Scientist: The target is the ribosomal processing cysteine protease Prp from Eubacteriales.

Target sequence: MKQSTHNLRIVFARREGRIYGFVVTGHAGYGEEGEDIVCSAVSSAVQLVCNTVTDFFNADADAAVGENRIELRLNSSDDPSEKLLEAFRDHMEYIQAKYPGVKVETREA

Starting binder: SKEADEIIIFAALPQLYGKIKKLVEDDEEHKEEMKKFEELIDKHFEDQKKQHPEIYKKAGVTVEDIKKMSDKEKKKLIKKLQKKYGVDLPEQ

Predicted complex (target, then binder):
């Protein structure tokens, strides 16, 4: 059974013009677990962003990585992390324009 | 098409890495820690090779190879992939 044209959804959280987090959810509705290389590559990119925020910038942030869900949330302002999150959102919107299996949203708090 | 998906992913992922690297290089607080950043990147990609080997097998070009390329070499690769798969890819 095949569902939906969207394999991955990324929702960024924004407040007062600043991105402070995101949630990535994947491939709900596939009938079989498989090797979805698009989802795997995006997941890899998401994890790189999380690791840079938490392990290099050392931001006060919570990150959670699960099989079908990745989330990151800044608990306090961190300028380099916020710049990274903005660039990441712009990049994912670019991917969405070329690959409709990825959906990107930004929600204002 | 799966071939188009692969080419978009591989073009997009190295571009994201390049953007992150530039943000670190431009940040006054962290630019002196580029060795530490490159070590984090190397570990990340080693871990990803183990988790997602199909990314690296199908594209024929690894992310590690791309991050070592000059901007000219990256543009040449993008053009090669566009021609091979018949898709329009963005350039830096």
């Amino acid at each position: 059974m095949k569902q939906s044209t969207h394999n991955l959804r990324i929702v960024f959280a924004r407040r007062e013009g600043r991105i402070y987090g995101f949630v990535v959810t994947g491939h709900a509705g596939y009938g079989e677990e498989g090797e979805d290389i698009v989802c795997s590559a995006v997941s890899s990119a998401v994890q790189l962003v999380c690791n840079t925020v938490t392990d290099f910038f050392n931001a006060d942030a919570d990150a959670a990585v699960g099989e079908n869900r990745i989330e990151l949330r800044l608990n306090s302002s961190d300028d380099p992390s916020e710049k990274l999150l903005e660039a990441f959102r712009d990049h994912m919107e670019y991917i969405q324009a070329k690959y409709p299996g990825v959906k990107v949203e930004t929600r204002e708090a | 098409s799966k071939e188009a998906d692969e080419i978009i992913i591989f073009a997009a992922l190295p571009q994201l890495y390049g953007k992150i690297k530039k943000l670190v290089e431009d940040d006054e607080e962290h630019k002196e820690e580029m060795k530490k950043f490159e070590e984090l990147i190397d570990k990340h990609f080693e871990d990803q090779k183990k988790q997602h080997p199909e990314i690296y097998k199908k594209a024929g070009v690894t992310v590690e190879d791309i991050k070592k390329m000059s901007d000219k070499e990256k543009k040449k690769l993008i053009k090669k992939l566009q021609k091979k798969y018949g898709v329009d890819l963005p350039e830096q």

Colleague: Every structure and effect here comes from computational prediction, with nothing measured in a lab.

Scientist: What does Ile9Phe + Lys19Ala + His44Asp do to the binder?

Colleague: Predicted affinity is much lower. In the starting design, Ile9 rests against target Ile37, Val38 and Ala41, while Lys19 and His44 hydrogen-bond to target His91 and Ser44, respectively. The variant cannot be placed reliably, so the cause is unclear.

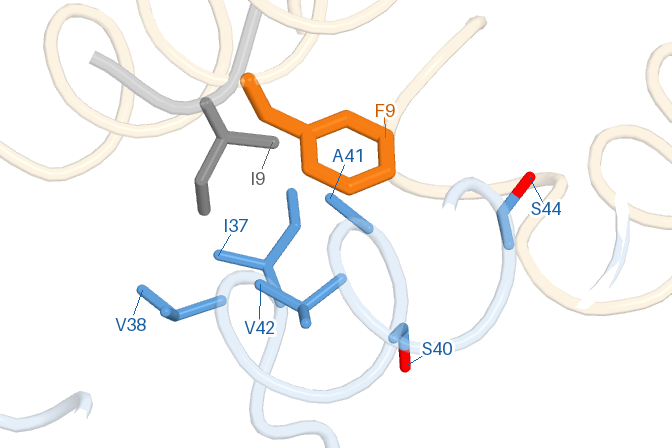
Ile9Phe laid onto the earlier pose near target Ile37, Val38 and Ala41, with the old side chain gray, the new one orange and target residues blue. Here and below, any dashes link polar atoms that lie close in one sampled model; the description keeps to bonds found in a majority of the models.

Scientist: And Ala12Val + Leu16Phe + Val24Thr, in the first helix?

Colleague: Predicted binding is greatly reduced, with no dependable pose. Ala12 and Leu16 originally sit by target His91, and Val24 meets target Phe56 and Phe57. Larger side chains may crowd the first site, and threonine's hydroxyl may suit the aromatic patch poorly.

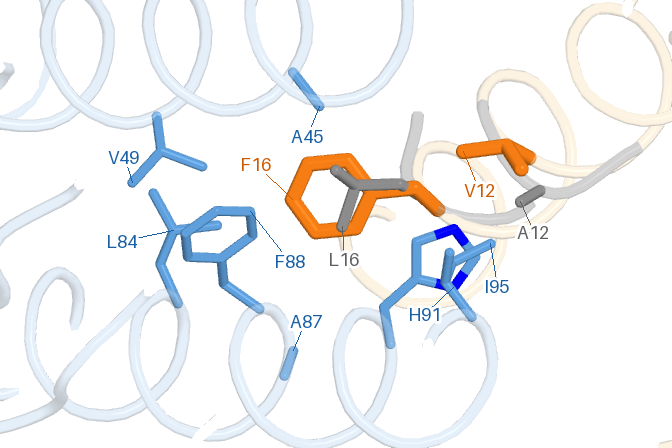
Leu16Phe and Ala12Val near target Ala45, Phe88, His91 and Ile95.

Scientist: What about Asp27Glu + Ile55Val + Asp88Gln?

Colleague: This is expected to reduce affinity. Glu27 reaches target Pro80 and Val55 keeps the contact with target Ile37, but Gln88 gives up a faint, possibly electrostatic contact with target Lys98. Binder Lys19 also loses its hydrogen bond.

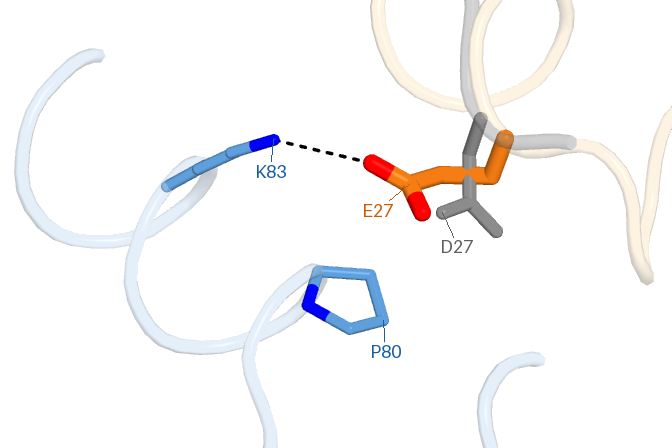
Asp27Glu beside target Pro80 and Lys83.

Scientist: How does Ile9Leu + Leu13Phe + Phe37Gln fare?

Colleague: Predicted affinity is far lower, and no convincing complex forms. Leu13 originally lies against target Ala45, where a ring may not fit. Replacing Phe37 also removes an aromatic partner of target Phe56.

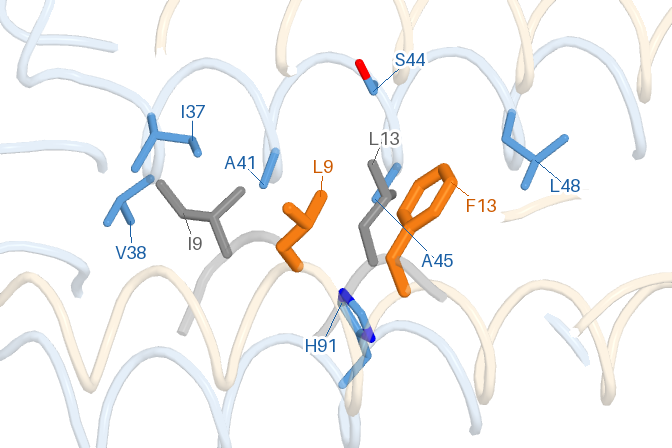
Ile9Leu and Leu13Phe near target Ile37, Val38, Ala41 and Ala45.

Scientist: And Asp5Tyr + Glu33Lys + Leu40Ile?

Colleague: Predicted binding is reduced. Tyr5 only grazes target Tyr99, and Lys33 target Phe56, where their predecessors make steady contact. Ile40 loses leucine's contacts with target Asn51 and Asp55. Looser packing along both helices is a plausible cause.

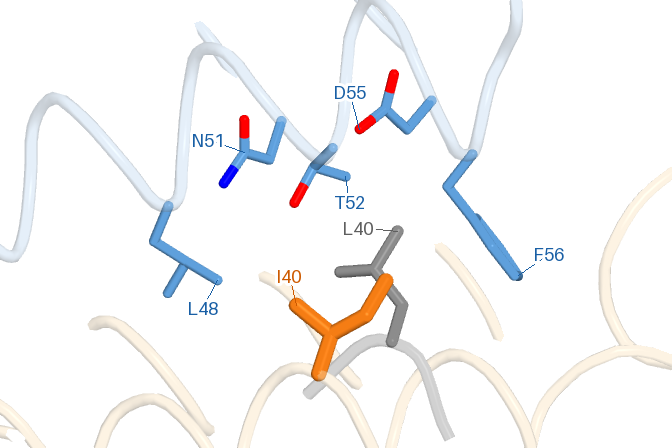
Leu40Ile among target Leu48, Asn51 and Asp55.

Scientist: What happens with Ile9Val + Leu16Tyr + His30Tyr + Lys36Ser?

Colleague: Predicted affinity is lower. Tyr16 keeps leucine's neighbours, and Tyr30 adds a hydrogen bond to the backbone of target Phe57. However, the binder shifts: Val9 leaves target Ile37, Val38 and Ala41 for Ile95, Ser36 scarcely reaches target Phe56, and the hydrogen bonds to target His91 disappear.

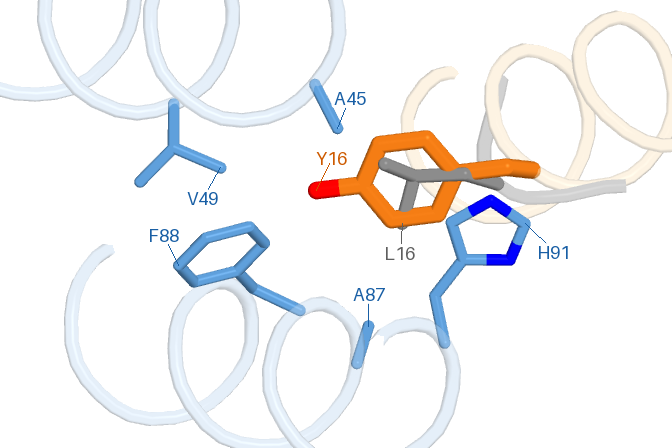
Leu16Tyr near target Ala45, Phe88 and His91.

Scientist: And Val24Leu + His44Asp?

Colleague: They are expected to reduce affinity sharply, and the pose becomes uncertain. Aspartate probably cannot reproduce histidine's hydrogen bonding to target Ser44, and it would put a charge beside target Leu48. Both trials with Asp44 fare badly, though neither isolates it.

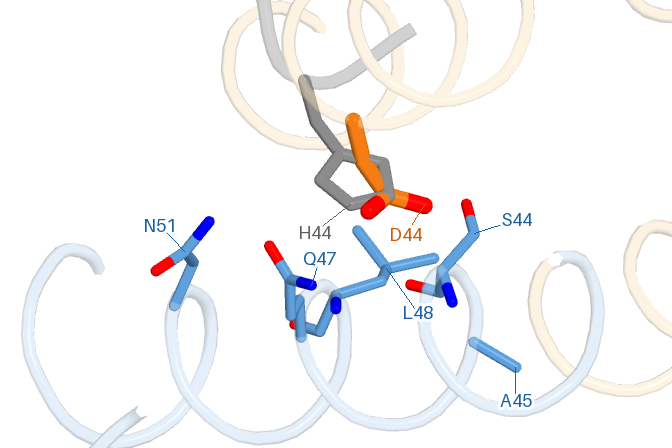
His44Asp laid onto the earlier pose near target Ser44, Gln47 and Leu48.

Scientist: What about Ile9Leu + Ala12Met + Leu23Ile + His30Leu?

Colleague: Predicted binding is improved, and this becomes the parent sequence. Leu9 keeps target Val38 and Ala41 and adds Ile95 and Tyr99. Met12 meets target Tyr94 instead of His91 and Ile95, while Ile23 and Leu30 both add target Pro80. Broader nonpolar packing may outweigh the hydrogen bonds lost from binder Lys19 and His52. Leu9 is evidently tolerated here, which suggests Leu13Phe or Phe37Gln drives the earlier loss.

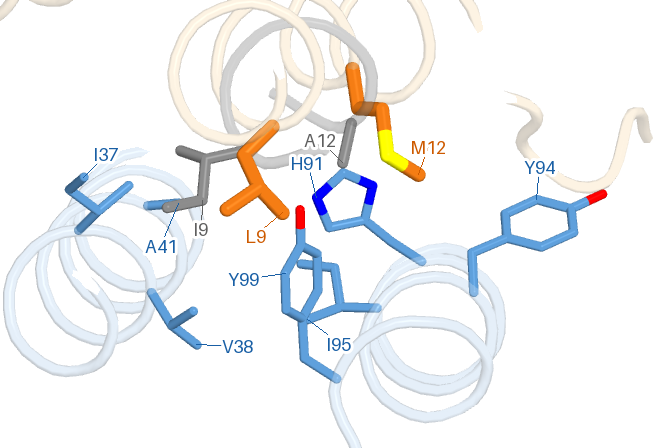
Ile9Leu and Ala12Met near target Val38, Ala41, Tyr94 and Tyr99.

Scientist: From that parent sequence, what does Val24Tyr + Leu30Ile do?

Colleague: Predicted affinity is much lower, without a trustworthy pose. Val24 and Leu30 both lean on target Phe56 in the parent sequence. Tyrosine's bulk or isoleucine's branching near the backbone may spoil that fit.

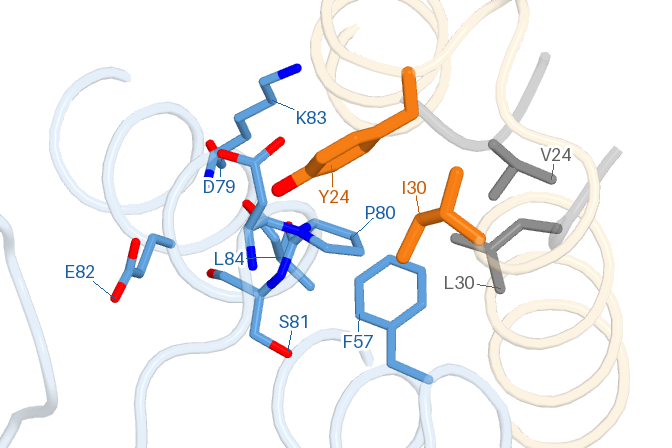
Leu30Ile and Val24Tyr laid onto the earlier pose near target Phe57, Pro80 and Leu84.

Scientist: And Leu13Phe + Ile20Asp + Glu33Ser + Glu91Ala?

Colleague: Predicted binding is severely reduced, and the binder finds no clear placement. Ile20 normally covers target Leu48 and Leu84, where burying aspartate should be costly. Phe13 might again crowd target Ala45.

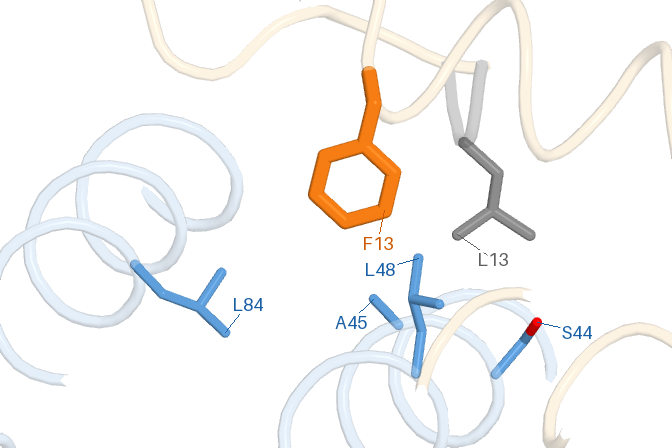
Leu13Phe laid onto the earlier pose near target Ser44, Ala45 and Leu48.

Scientist: How about Glu33Lys + Phe37Trp + Leu89Phe + Glu91Lys?

Colleague: That set is expected to reduce affinity. Lys33 and Trp37 still meet target Phe56, but in the binder's tail Phe89 only brushes target Lys98, and Lys91 loses a faint contact with target Tyr94. Binder Phe10 also leaves target Ala41. These small losses may add up.

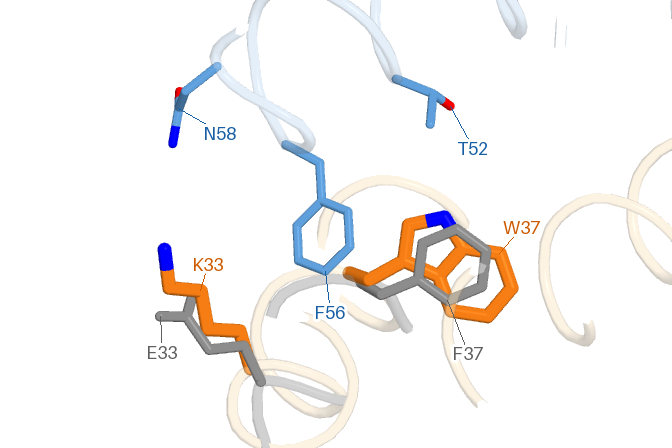
Phe37Trp and Glu33Lys near target Thr52, Phe56 and Asn58.

Scientist: And Val87Ala + Leu89Val?

Colleague: Predicted binding is essentially unchanged, so the parent sequence stays. Ala87 gives up only a marginal contact with target Lys98, and Val89 rests against that lysine as leucine does. Smaller side chains seem adequate here.

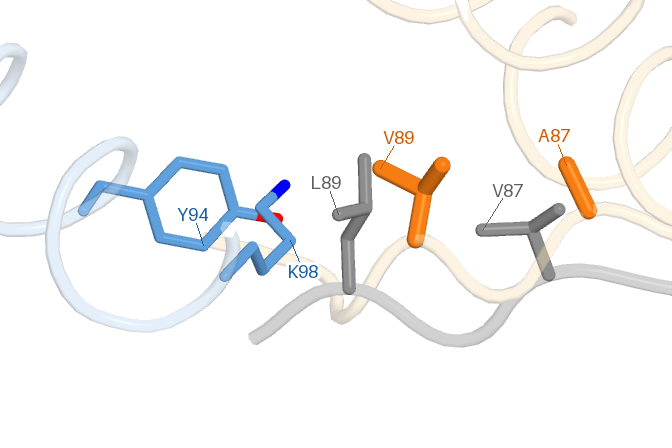
Leu89Val and Val87Ala beside target Tyr94 and Lys98.

Scientist: What does Ile8Arg + His44Phe do?

Colleague: Predicted affinity is higher, and both mutations are carried forward. Ile8 has no lasting contact, whereas the longer arginine reaches target Tyr94 and Lys98 and hydrogen-bonds to target Tyr99. Phe44 forfeits histidine's hydrogen bonds but still covers target Ser44, Gln47 and Leu48, so a ring may be what that site needs.

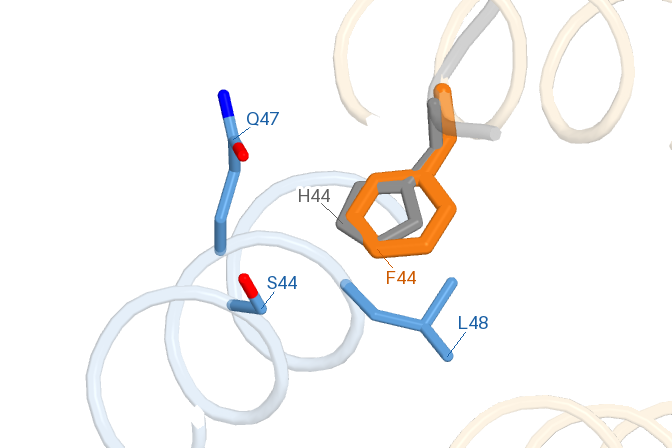
His44Phe against target Ser44, Gln47 and Leu48.

Scientist: And Leu9Val + Leu16Pro?

Colleague: Predicted binding is greatly reduced, with no reliable complex. Leu16 sits against target Ala45, Leu48, Ala87 and His91, and proline there probably distorts the binder's first helix. Valine may also be too short to replace Leu9 against target Val38 and Ala41.

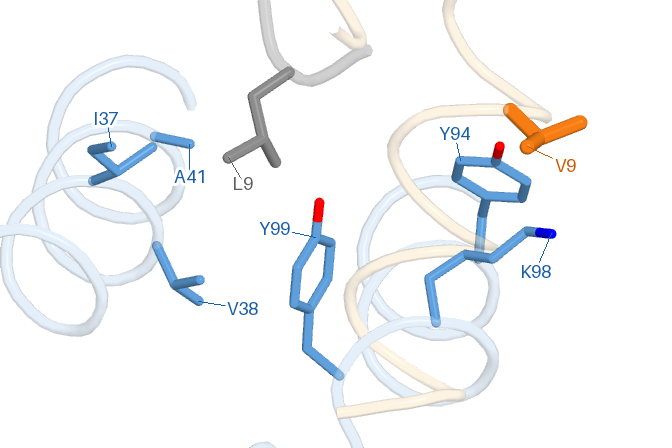
Leu9Val laid onto the earlier pose near target Ile37, Val38, Ala41 and Tyr99.

Scientist: What about Lys2Arg + Pro14Leu + Glu33Gln?

Colleague: This is expected to enhance affinity greatly, and it becomes the parent sequence. Unlike Lys2, Arg2 forms a salt bridge with target Glu35 and lies against target Ile37. Gln33 keeps the contact with target Phe56. Position 14 has no stable target contact either way, but removing proline may steady the helix. Binder His52 and Leu89 also gain hydrogen bonds to target Ser40 and Tyr94, respectively. No single mutation can take the credit.

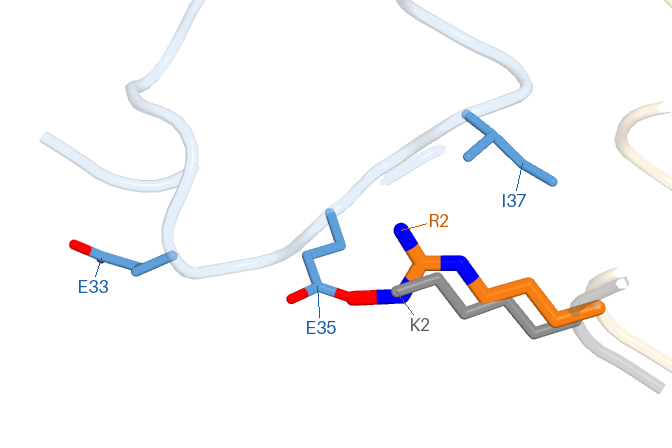
Lys2Arg near target Glu33, Glu35 and Ile37.

Scientist: And Asp5Glu + Phe44His + Asp47Glu?

Colleague: Predicted binding is about unchanged, and the parent sequence is kept. Glu5 preserves the hydrogen bond to target Tyr99, and Glu47 loses only a glancing contact. His44 regains its hydrogen bonds to target Ser44, perhaps offset by binder Gln48 losing its own and binder Leu16 packing less. Either ring seems acceptable.

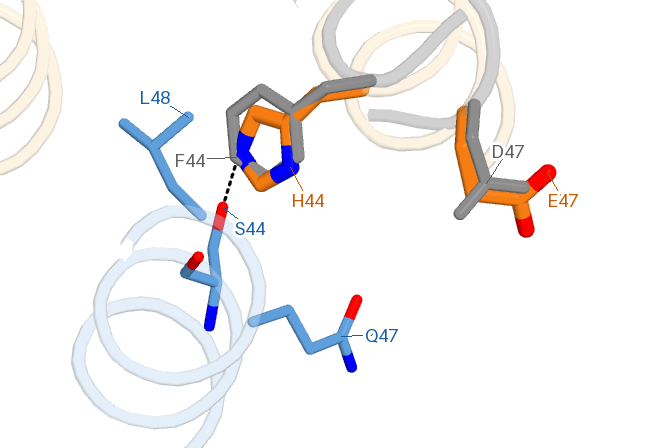
Phe44His and Asp47Glu near target Ser44, Gln47 and Leu48.

Scientist: How does Asp5Gln + Arg8Leu + Phe37Gln fare?

Colleague: Predicted affinity is far lower. Gln5 and Leu8 touch target Tyr99 but no longer hydrogen-bond to it, while Gln37 stays on target Phe56. Despite new contacts elsewhere, binder Arg2 loses its salt bridge and Leu9 leaves target Ile37 and Val38, suggesting a poorly anchored first helix.

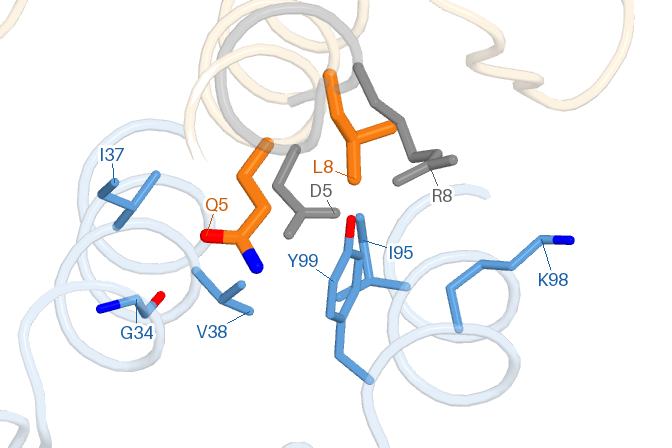
Arg8Leu and Asp5Gln near target Ile37, Val38, Ile95 and Tyr99.

Scientist: And Asp27Pro + Leu30Ile + Leu40Trp + Ile41Arg?

Colleague: They are expected to reduce affinity substantially. Trp40 finds target Leu48 and Phe56, but Ile30 loses leucine's hold on target Phe56, Phe57 and Pro80. Pro27 and Arg41 lose marginal contacts, and binder Arg2 loses its salt bridge. Both Ile30 variants fare badly, so shape may matter there.

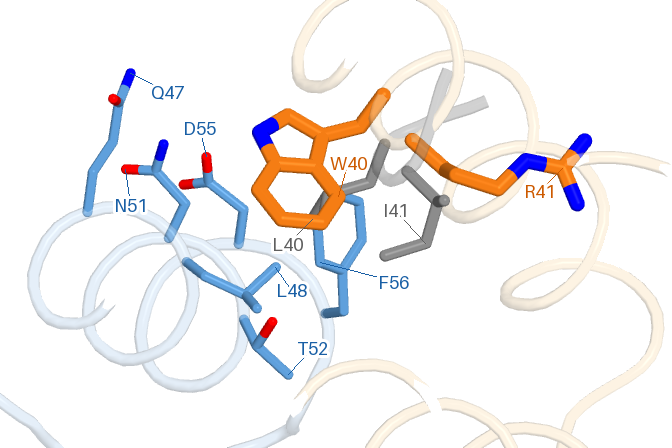
Leu40Trp and Ile41Arg near target Leu48, Asn51, Asp55 and Phe56.

Scientist: What about Met12Thr + Asp27Trp + His52Leu + Asp88Trp?

Colleague: Predicted binding is strongly reduced. Thr12 keeps target Tyr94 but loses His91 and Ile95, and Leu52 drops the hydrogen bond to target Ser40. Trp88 loses aspartate's salt bridge to target Lys98 and backbone hydrogen bond to target Tyr94. New packing by Trp27 around target Pro80 apparently cannot compensate.

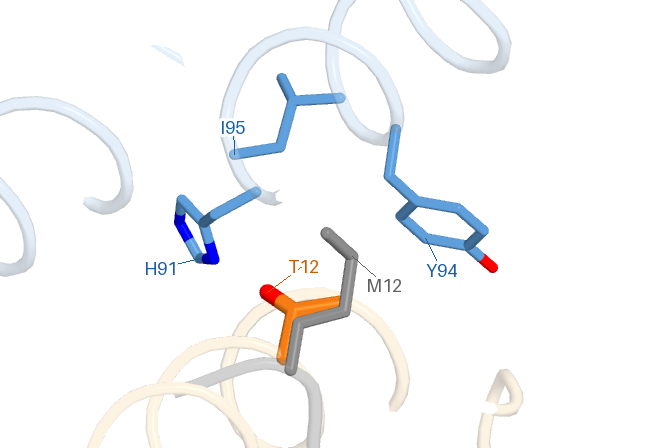
Met12Thr near target His91, Tyr94 and Ile95.

Scientist: Which design comes out best overall?

Colleague: The one carrying Lys2Arg + Ile8Arg + Ile9Leu + Ala12Met + Pro14Leu + Leu23Ile + His30Leu + Glu33Gln + His44Phe. Its predicted affinity is far higher than the starting binder's, and its interface is modelled with confidence.

Final binder: SREADEIRLFAMLLQLYGKIKKIVEDDEELKEQMKKFEELIDKFFEDQKKQHPEIYKKAGVTVEDIKKMSDKEKKKLIKKLQKKYGVDLPEQ

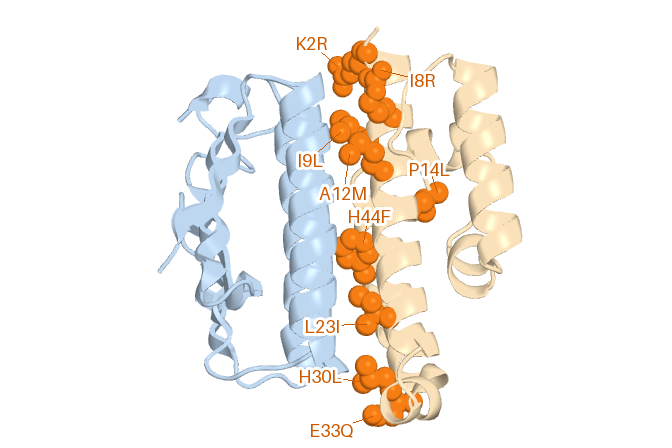
The final complex, with the target pale blue, the binder pale orange and side chains that differ from the start as orange spheres.

Scientist: So what does this target want from a binder?

Colleague: The predictions favor two helices with a closely fitted nonpolar face, though the grouped mutations make each preference an inference. On the first, Leu9 covers target Val38 and Ala41, Met12 and Leu16 flank target His91, and Ile20 and Ile23 meet target Leu84. Binder Val24, Leu30 and Phe37 surround target Phe56, and phenylalanine or histidine at binder position 44 covers target Ser44 and Leu48.

Around that face, they favor polar partners: Arg2 for target Glu35, an acid at position 5 and Arg8 for target Tyr99, His52 for target Ser40, and Asp88 for target Lys98.

They disfavor binders with aspartate at 20 or 44, proline within the first helix, larger residues at 13 or 24, valine at 9, isoleucine at 30 or glutamine at 37.